The starting design is a 76-residue minibinder that lays two helices against its target, a bacterial four-helix bundle protein. The structures and binding effects described here come from a structure prediction model, so they are plausible estimates rather than measurements.

Target: MKRQLFKNYSYQFDKNERKLITTFCKQVVGQMNGDERFYGDIRAYNSIIEKLNSGAEEVKLTKEEKTKLVLQLKENIKHIRKTMEKSWFIKRWLYKSMLGQYINILSTHFEE

Starting design: DEEEDLDAGTPEGRLRKRARLAYFAGQMEQLKDVAENILEKAAASGASPEKIEAYRRGFQAVLDEMHDEYLEILAQ

Structure prediction before any mutation:
């Protein structure tokens, strides 16, 4: 069985999706910056930020970048759902918007 | 009933642990923005200063929890 693993993955994220992804990536980089344990993660997130901020209508992610982004979206959804399960009304109120946005990105662009 | 599936002994387990840490590191700014928007709308709708402050304290507690979780995981 062959896999098609040698091409960049092309996506057209809208303005809101780009802001959501870049804001998340920037915060991660800021928190982990200077920590050698996370050098590879920081490099990948910075690459994604640069591509989303380039102004190009079509964003081309490498297999590594796409895989990492998809995994991160799934983990974010998982943790938001767990948080909402046992949360007070205030916590659920805060998290509901983010859950919907992450689910929408996965379903629209990644068939998830 | 759902169990954690983190297995730091495998490449997949290490990657998921990093993604979990990244979640806690990365969500705070977005949630701050959402919280401020909610407070702004509540004030515009006539909510009392006392109610606004109660909401603010609740949102801050949620953000503090997230930061504490990040630090806790990082220390492991």
């Amino acid at each position: 069985m062959k896999r098609q693993l040698f091409k960049n993955y092309s996506y057209q994220f809208d303005k809101n999706e780009r802001k959501l992804i870049t804001t998340f990536c920037k915060q991660v980089v800021g928190q982990m910056n200077g920590d050698e344990r996370f050098y590879g993660d920081i490099r990948a997130y910075n690459s994604i930020i640069e591509k989303l901020n380039s102004g190009a209508e079509e964003v081309k992610l490498t297999k590594e970048e796409k895989t990492k982004l998809v995994l991160q979206l799934k983990e974010n959804i998982k943790h938001i759902r767990k948080t909402m399960e046992k949360s007070w009304f205030i916590k659920r109120w805060l998290y509901k918007s983010m859950l919907g946005q992450y689910i929408n990105i996965l379903s629209t662009h990644f068939e998830e | 009933d759902e169990e954690e599936d983190l297995d730091a002994g495998t490449p997949e387990g290490r990657l998921r642990k990093r993604a979990r840490l990244a979640y806690f590191a990365g969500q705070m700014e977005q949630l701050k923005d959402v919280a401020e928007n909610i407070l702004e709308k509540a004030a515009a709708s006539g909510a009392s200063p006392e109610k606004i402050e109660a909401y603010r304290r609740g949102f801050q507690a949620v953000l503090d929890e997230m930061h504490d979780e990040y630090l806790e995981i990082l220390a492991q």

Binder L31, V34 and I38 on the first helix, with Y55, F59, V62 and M66 on the second, cover a hydrophobic patch formed by target I90, W93, L94, Y95 and M98. Nearby, binder Q27 and Q30 hydrogen-bond to target Y102. Salt bridges join binder R18 to target D41 and binder E65 to target K91.

The first mutant, Y23F+A25G, alters the first helix, where Y23 rests against target N76, H79 and I80, and A25 against target Q31. Predicted binding is weaker, and no reliable pose emerges. Glycine may loosen the helix, but its effect cannot be separated from the loss of the tyrosine hydroxyl.

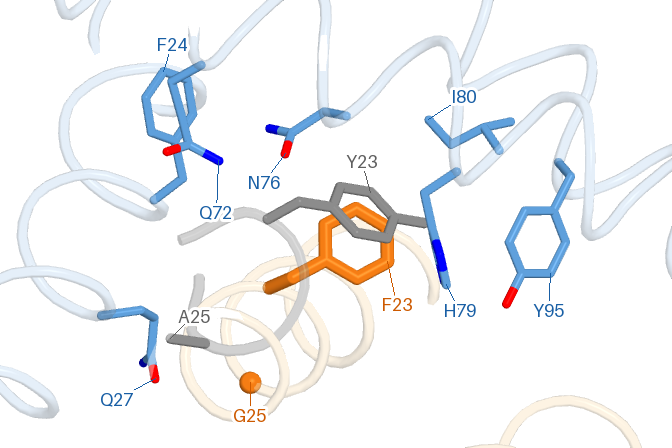
Y23F+A25G near target Q27, N76, H79 and I80, with old side chains in gray, new ones in orange and target residues in blue. Only one of the repeated predictions is pictured each time, with dashes for its possible hydrogen bonds; some don't hold up in repeat predictions, and the text doesn't count them.

R18E+E29M replaces an arginine that pairs with target D41 and hydrogen-bonds to the backbone of target R37, along with a glutamate touching target T23. The pair weakens predicted binding. The binder's placement is uncertain, though repulsion between the new glutamate and target D41 is a plausible contributor.

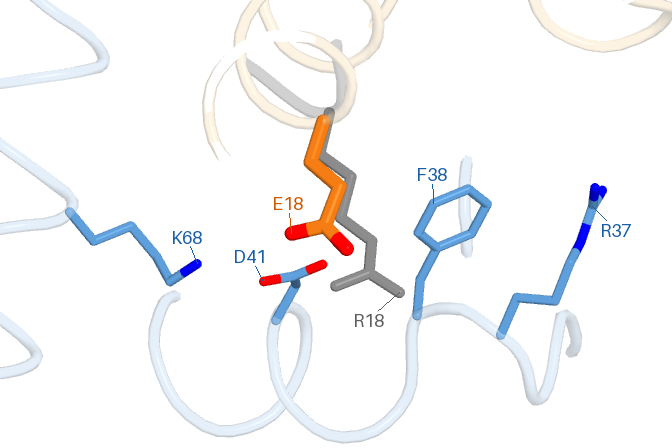
R18E beside target R37, F38, D41 and K68.

In L15R+F59Y, the original leucine grazes target L71, while the phenylalanine nestles among target I90, W93 and L94. This mutant is predicted to bind more weakly. Its contacts are unresolved, but the added hydroxyl may be costly to bury among nonpolar side chains, and the arginine could also contribute.

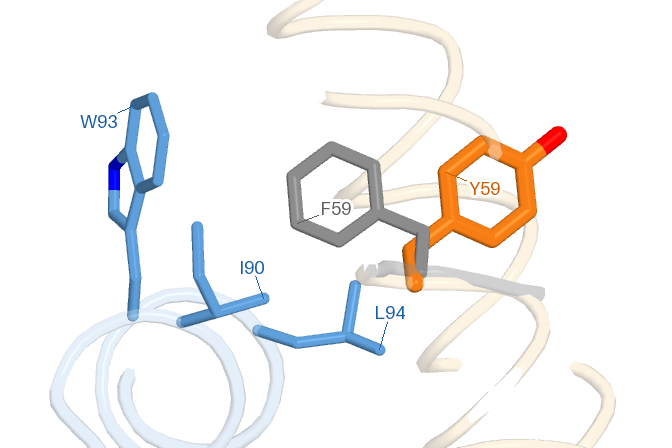
F59Y, overlaid on the earlier design's pose, with target I90, W93 and L94.

L31Y puts an aromatic ring where leucine meets target L94, Y95 and M98. Predicted binding falls, so the starting design remains the best design so far. No dependable pose is found, perhaps because tyrosine is too bulky for this spot.

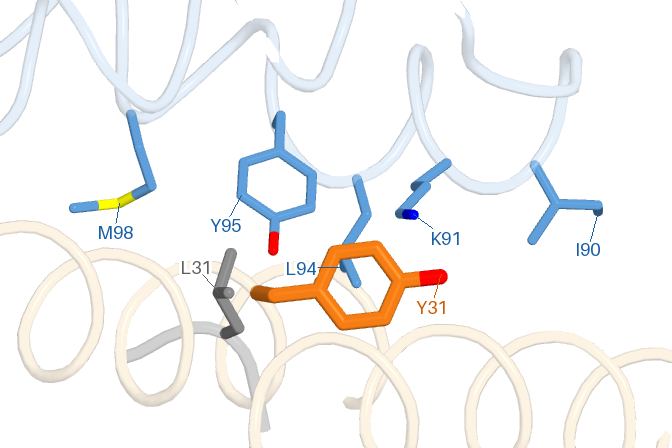
L31Y, overlaid on the earlier design's pose, with target L94, Y95 and M98.

E3I+L31A shortens the same leucine and replaces a loop glutamate that has no consistent target contact. Predicted binding is stronger, and both mutations are carried forward. A31 retains only the contact with target M98, and I3 just brushes target E75. Elsewhere, binder L15 gains target R37 and F38, R18 forms a salt bridge with target D35, and Y23 leaves target H79. The smaller residue at 31 may let the helix settle differently, although this mutant alone cannot divide the credit.

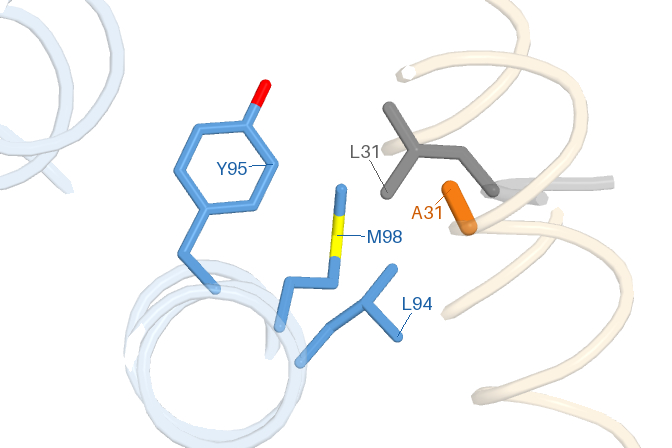
L31A facing target L94, Y95 and M98.

D33A+F59V removes a salt bridge to target K19 and the ring that lies against target I90, W93 and L94. Predicted binding is much weaker than for the best design so far, and the binder cannot be placed with confidence. Valine probably leaves the hydrophobic patch underfilled, and the missing charge pair may add to the cost.

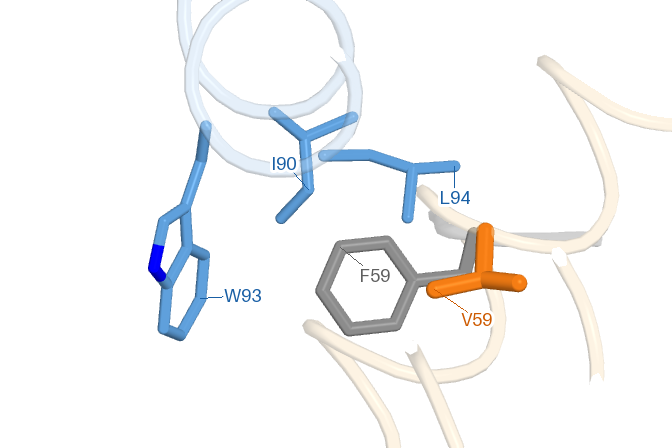
F59V, overlaid on the earlier design's pose, with target I90, W93 and L94.

V62A trims a second-helix valine that touches target I90, K91, L94 and Y95. Predicted binding becomes much stronger, making E3I+L31A+V62A the best design so far. A62 keeps only target K91, but on the first helix A19 gains target F38 and Y23 gains target F24 and M32, while R18 loses its bridge to target D35. Alanine favors helices more than the β-branched valine does, and its small size may allow a better fit along the whole interface.

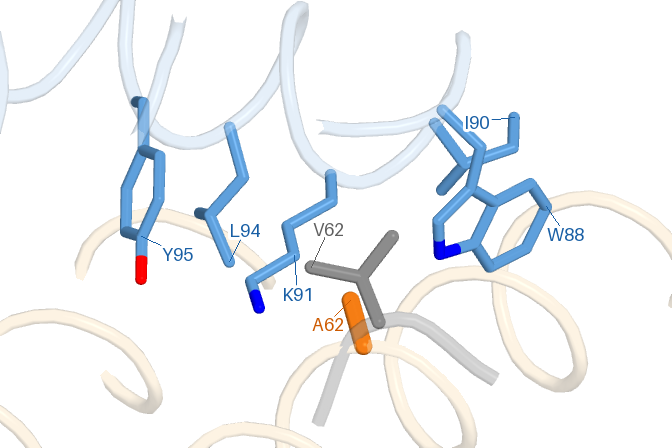
V62A among target W88, I90, K91, L94 and Y95.

Q30T replaces a glutamine that lies against target L20, F24 and Y102 and hydrogen-bonds to Y102 and the L20 backbone. Predicted binding is about the same, and Q30 stays. Threonine lacks those bonds but contacts target L20, M98 and Y102, while binder E29 and D33 settle against target T23. The new packing may offset the lost polar interactions.

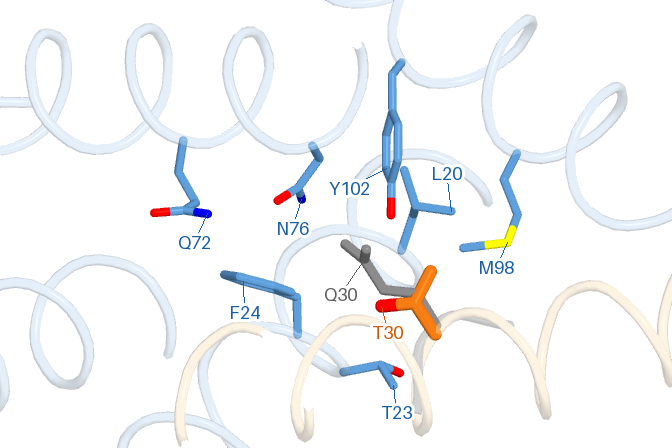
Q30T with target L20, T23, F24, M98 and Y102.

A31L restores the original leucine where alanine touches target M98. The result is much weaker predicted binding. Leucine regains target L94 and Y95, but binder R18 and A19 lose target F38, and A22 loses target M32. This single reversal isolates the value of alanine in the current design. Together with L31Y, it suggests that bulk here compromises packing farther along the helix.

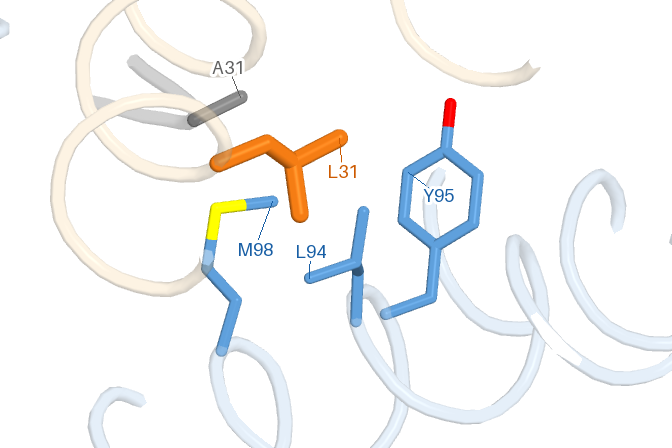
A31L facing target L94, Y95 and M98.

A25R introduces a long, charged side chain where alanine meets target Q27 and Q31. Predicted binding hardly changes, and the mutation is not kept. Arginine touches the same glutamines, although binder Y70 loses its hydrogen bond to target Q31. This polar site probably leaves room for the charge to reach solvent.

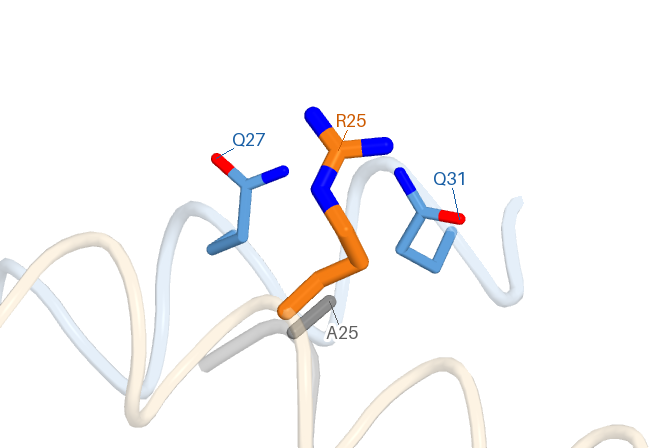
A25R beside target Q27 and Q31.

E69N changes a second-helix glutamate that only skims target H79. Predicted binding weakens sharply, with no trustworthy pose. So slight a contact does not explain the loss, though the missing charge or asparagine's poor helix propensity might.

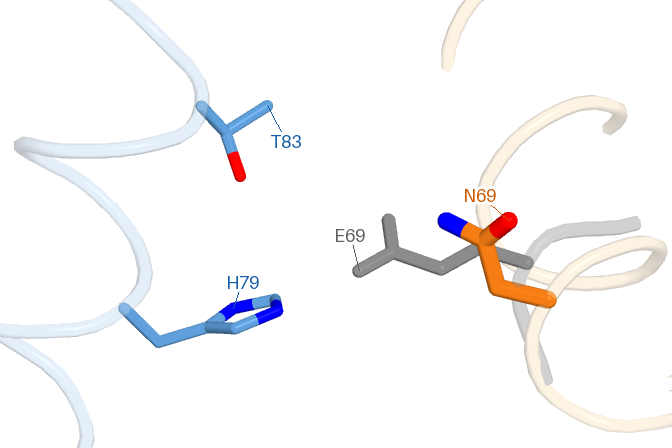
E69N near target H79 and T83.

F24I exchanges the binder phenylalanine resting on target H79 for a β-branched residue. The mutant is predicted to bind much more weakly. I24 finds no lasting partner, and binder A19, A22 and Y23 lose target F38, M32 and F24, respectively. The ring's contact with the histidine may help hold this stretch of helix in position.

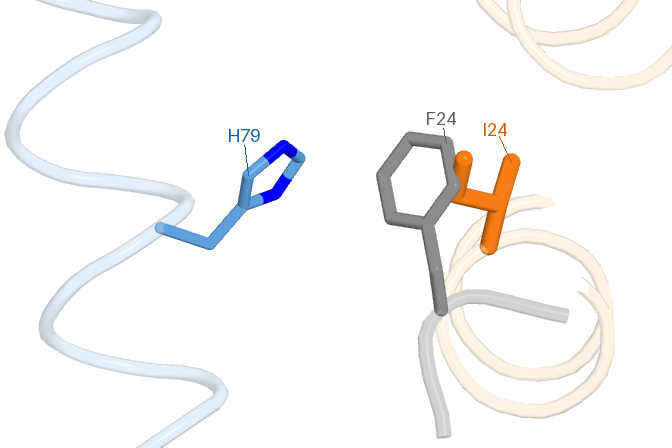
F24I next to target H79.

E29K+V34A reverses the charge of a residue touching target Q27 and shrinks a valine seated on target L94 and M98. Predicted binding drops steeply. The binder shifts: K29 meets target T23, A34 only grazes target L94, S97 and M98, and L15 and R18 leave target F38. Valine may be needed to fill the hydrophobic patch, but the charge reversal could also drive the shift.

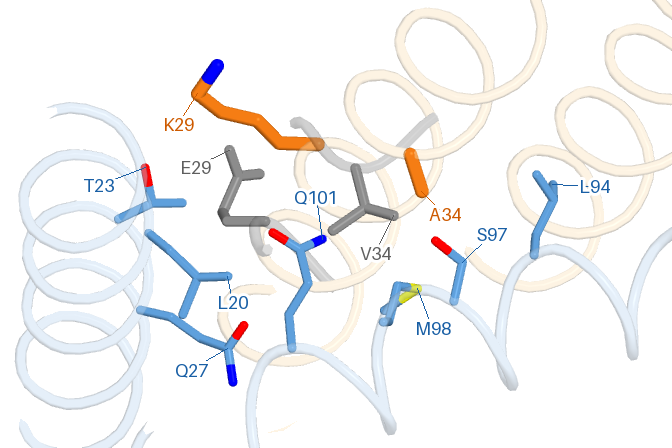
E29K+V34A with target T23, Q27, L94, S97 and M98.

A19I+Y23F enlarges the alanine against target F38 and removes the hydroxyl from a tyrosine that now contacts target F24, V28, M32 and Y45. Predicted binding is essentially unchanged, and neither mutation is retained. I19 stays on target F38, while F23 keeps target V28 and otherwise turns to target L71, Q72 and E75. One set of contacts appears to substitute for another. This hints that glycine was the liability in Y23F+A25G, although the backgrounds differ.

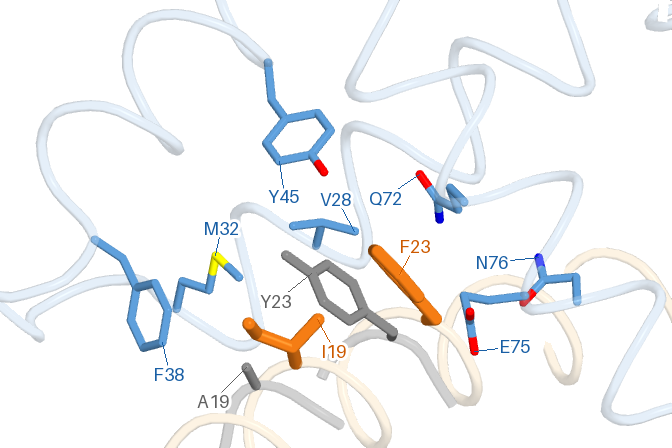
A19I+Y23F with target V28, M32, F38, Y45, Q72 and E75.

F24V+A62V places valine at two binder positions, one touching target H79 and the other target K91. Much weaker predicted binding follows, and the pose is unresolved. Both mutations probably contribute, given the separate results for F24I and V62A.

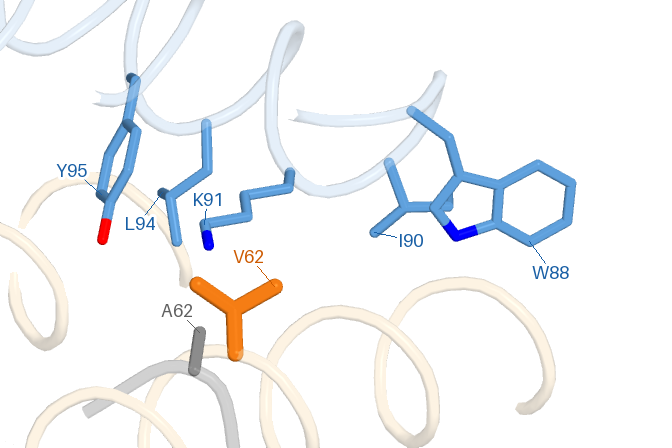
A62V among target W88, I90, K91, L94 and Y95.

P11E replaces a proline near the start of the first helix, in glancing contact with target R37. Predicted binding stays level, and proline is kept. Glutamate makes the same marginal contact without forming a salt bridge, suggesting that the position is too peripheral to matter much.

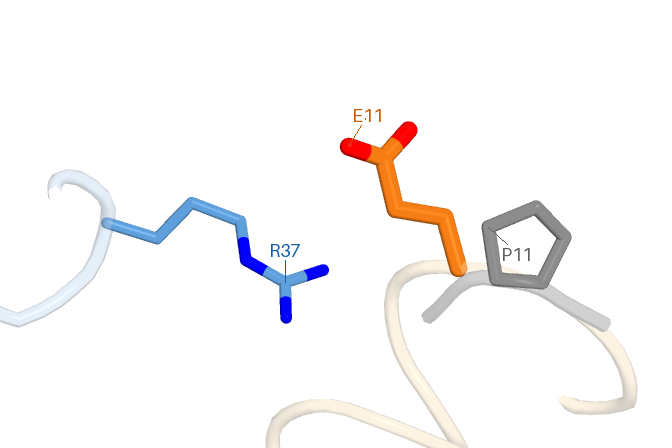
P11E near target R37.

The best design overall is E3I+L31A+V62A, which has a confidently modelled interface and much stronger predicted binding than the starting design.

Final design: DEIEDLDAGTPEGRLRKRARLAYFAGQMEQAKDVAENILEKAAASGASPEKIEAYRRGFQAALDEMHDEYLEILAQ

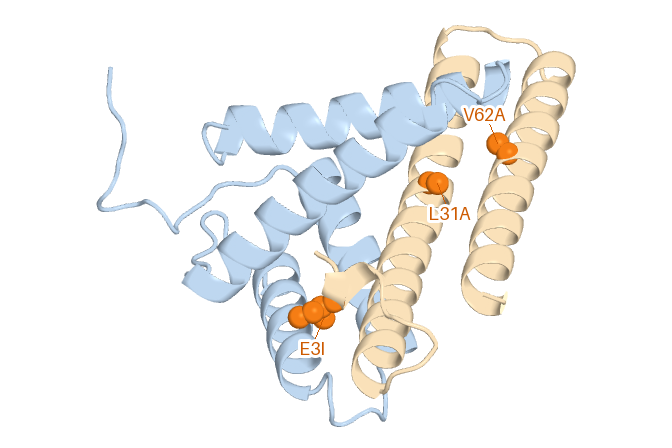
The final complex, with the target in pale blue, the binder in pale orange and the side chains changed by E3I+L31A+V62A as orange spheres.

Against this target, the predictions favor a binder that covers the hydrophobic patch around target I90, W93, L94, Y95 and M98 with a mix of large and small side chains. Alanine is preferred at binder positions 31 and 62, even though larger residues touch more of the patch. F59 and V34 appear worth keeping as nonpolar filling, though each was changed only alongside another mutation. Outside the patch, the predictions favor an aromatic ring at binder position 24 against target H79 and, for less clear reasons, glutamate over asparagine at 69.

In the modelled interface, binder L15, R18 and A19 also gather around target F38, and Y23 lies against target F24, V28, M32 and Y45. Polar support comes from binder Q27 and Q30 bonding to target Y102, and from binder E65 pairing with target K91. Binder positions 11, 25 and 30 tolerate the substitutions tried, as do 19 and 23 when changed together, while the contribution of I3 is untested on its own. The predictions argue against adding bulk at 31 or 62 or placing β-branched residues at 24 and, more tentatively, against glycine at 25 or charge reversals at 18 and 29.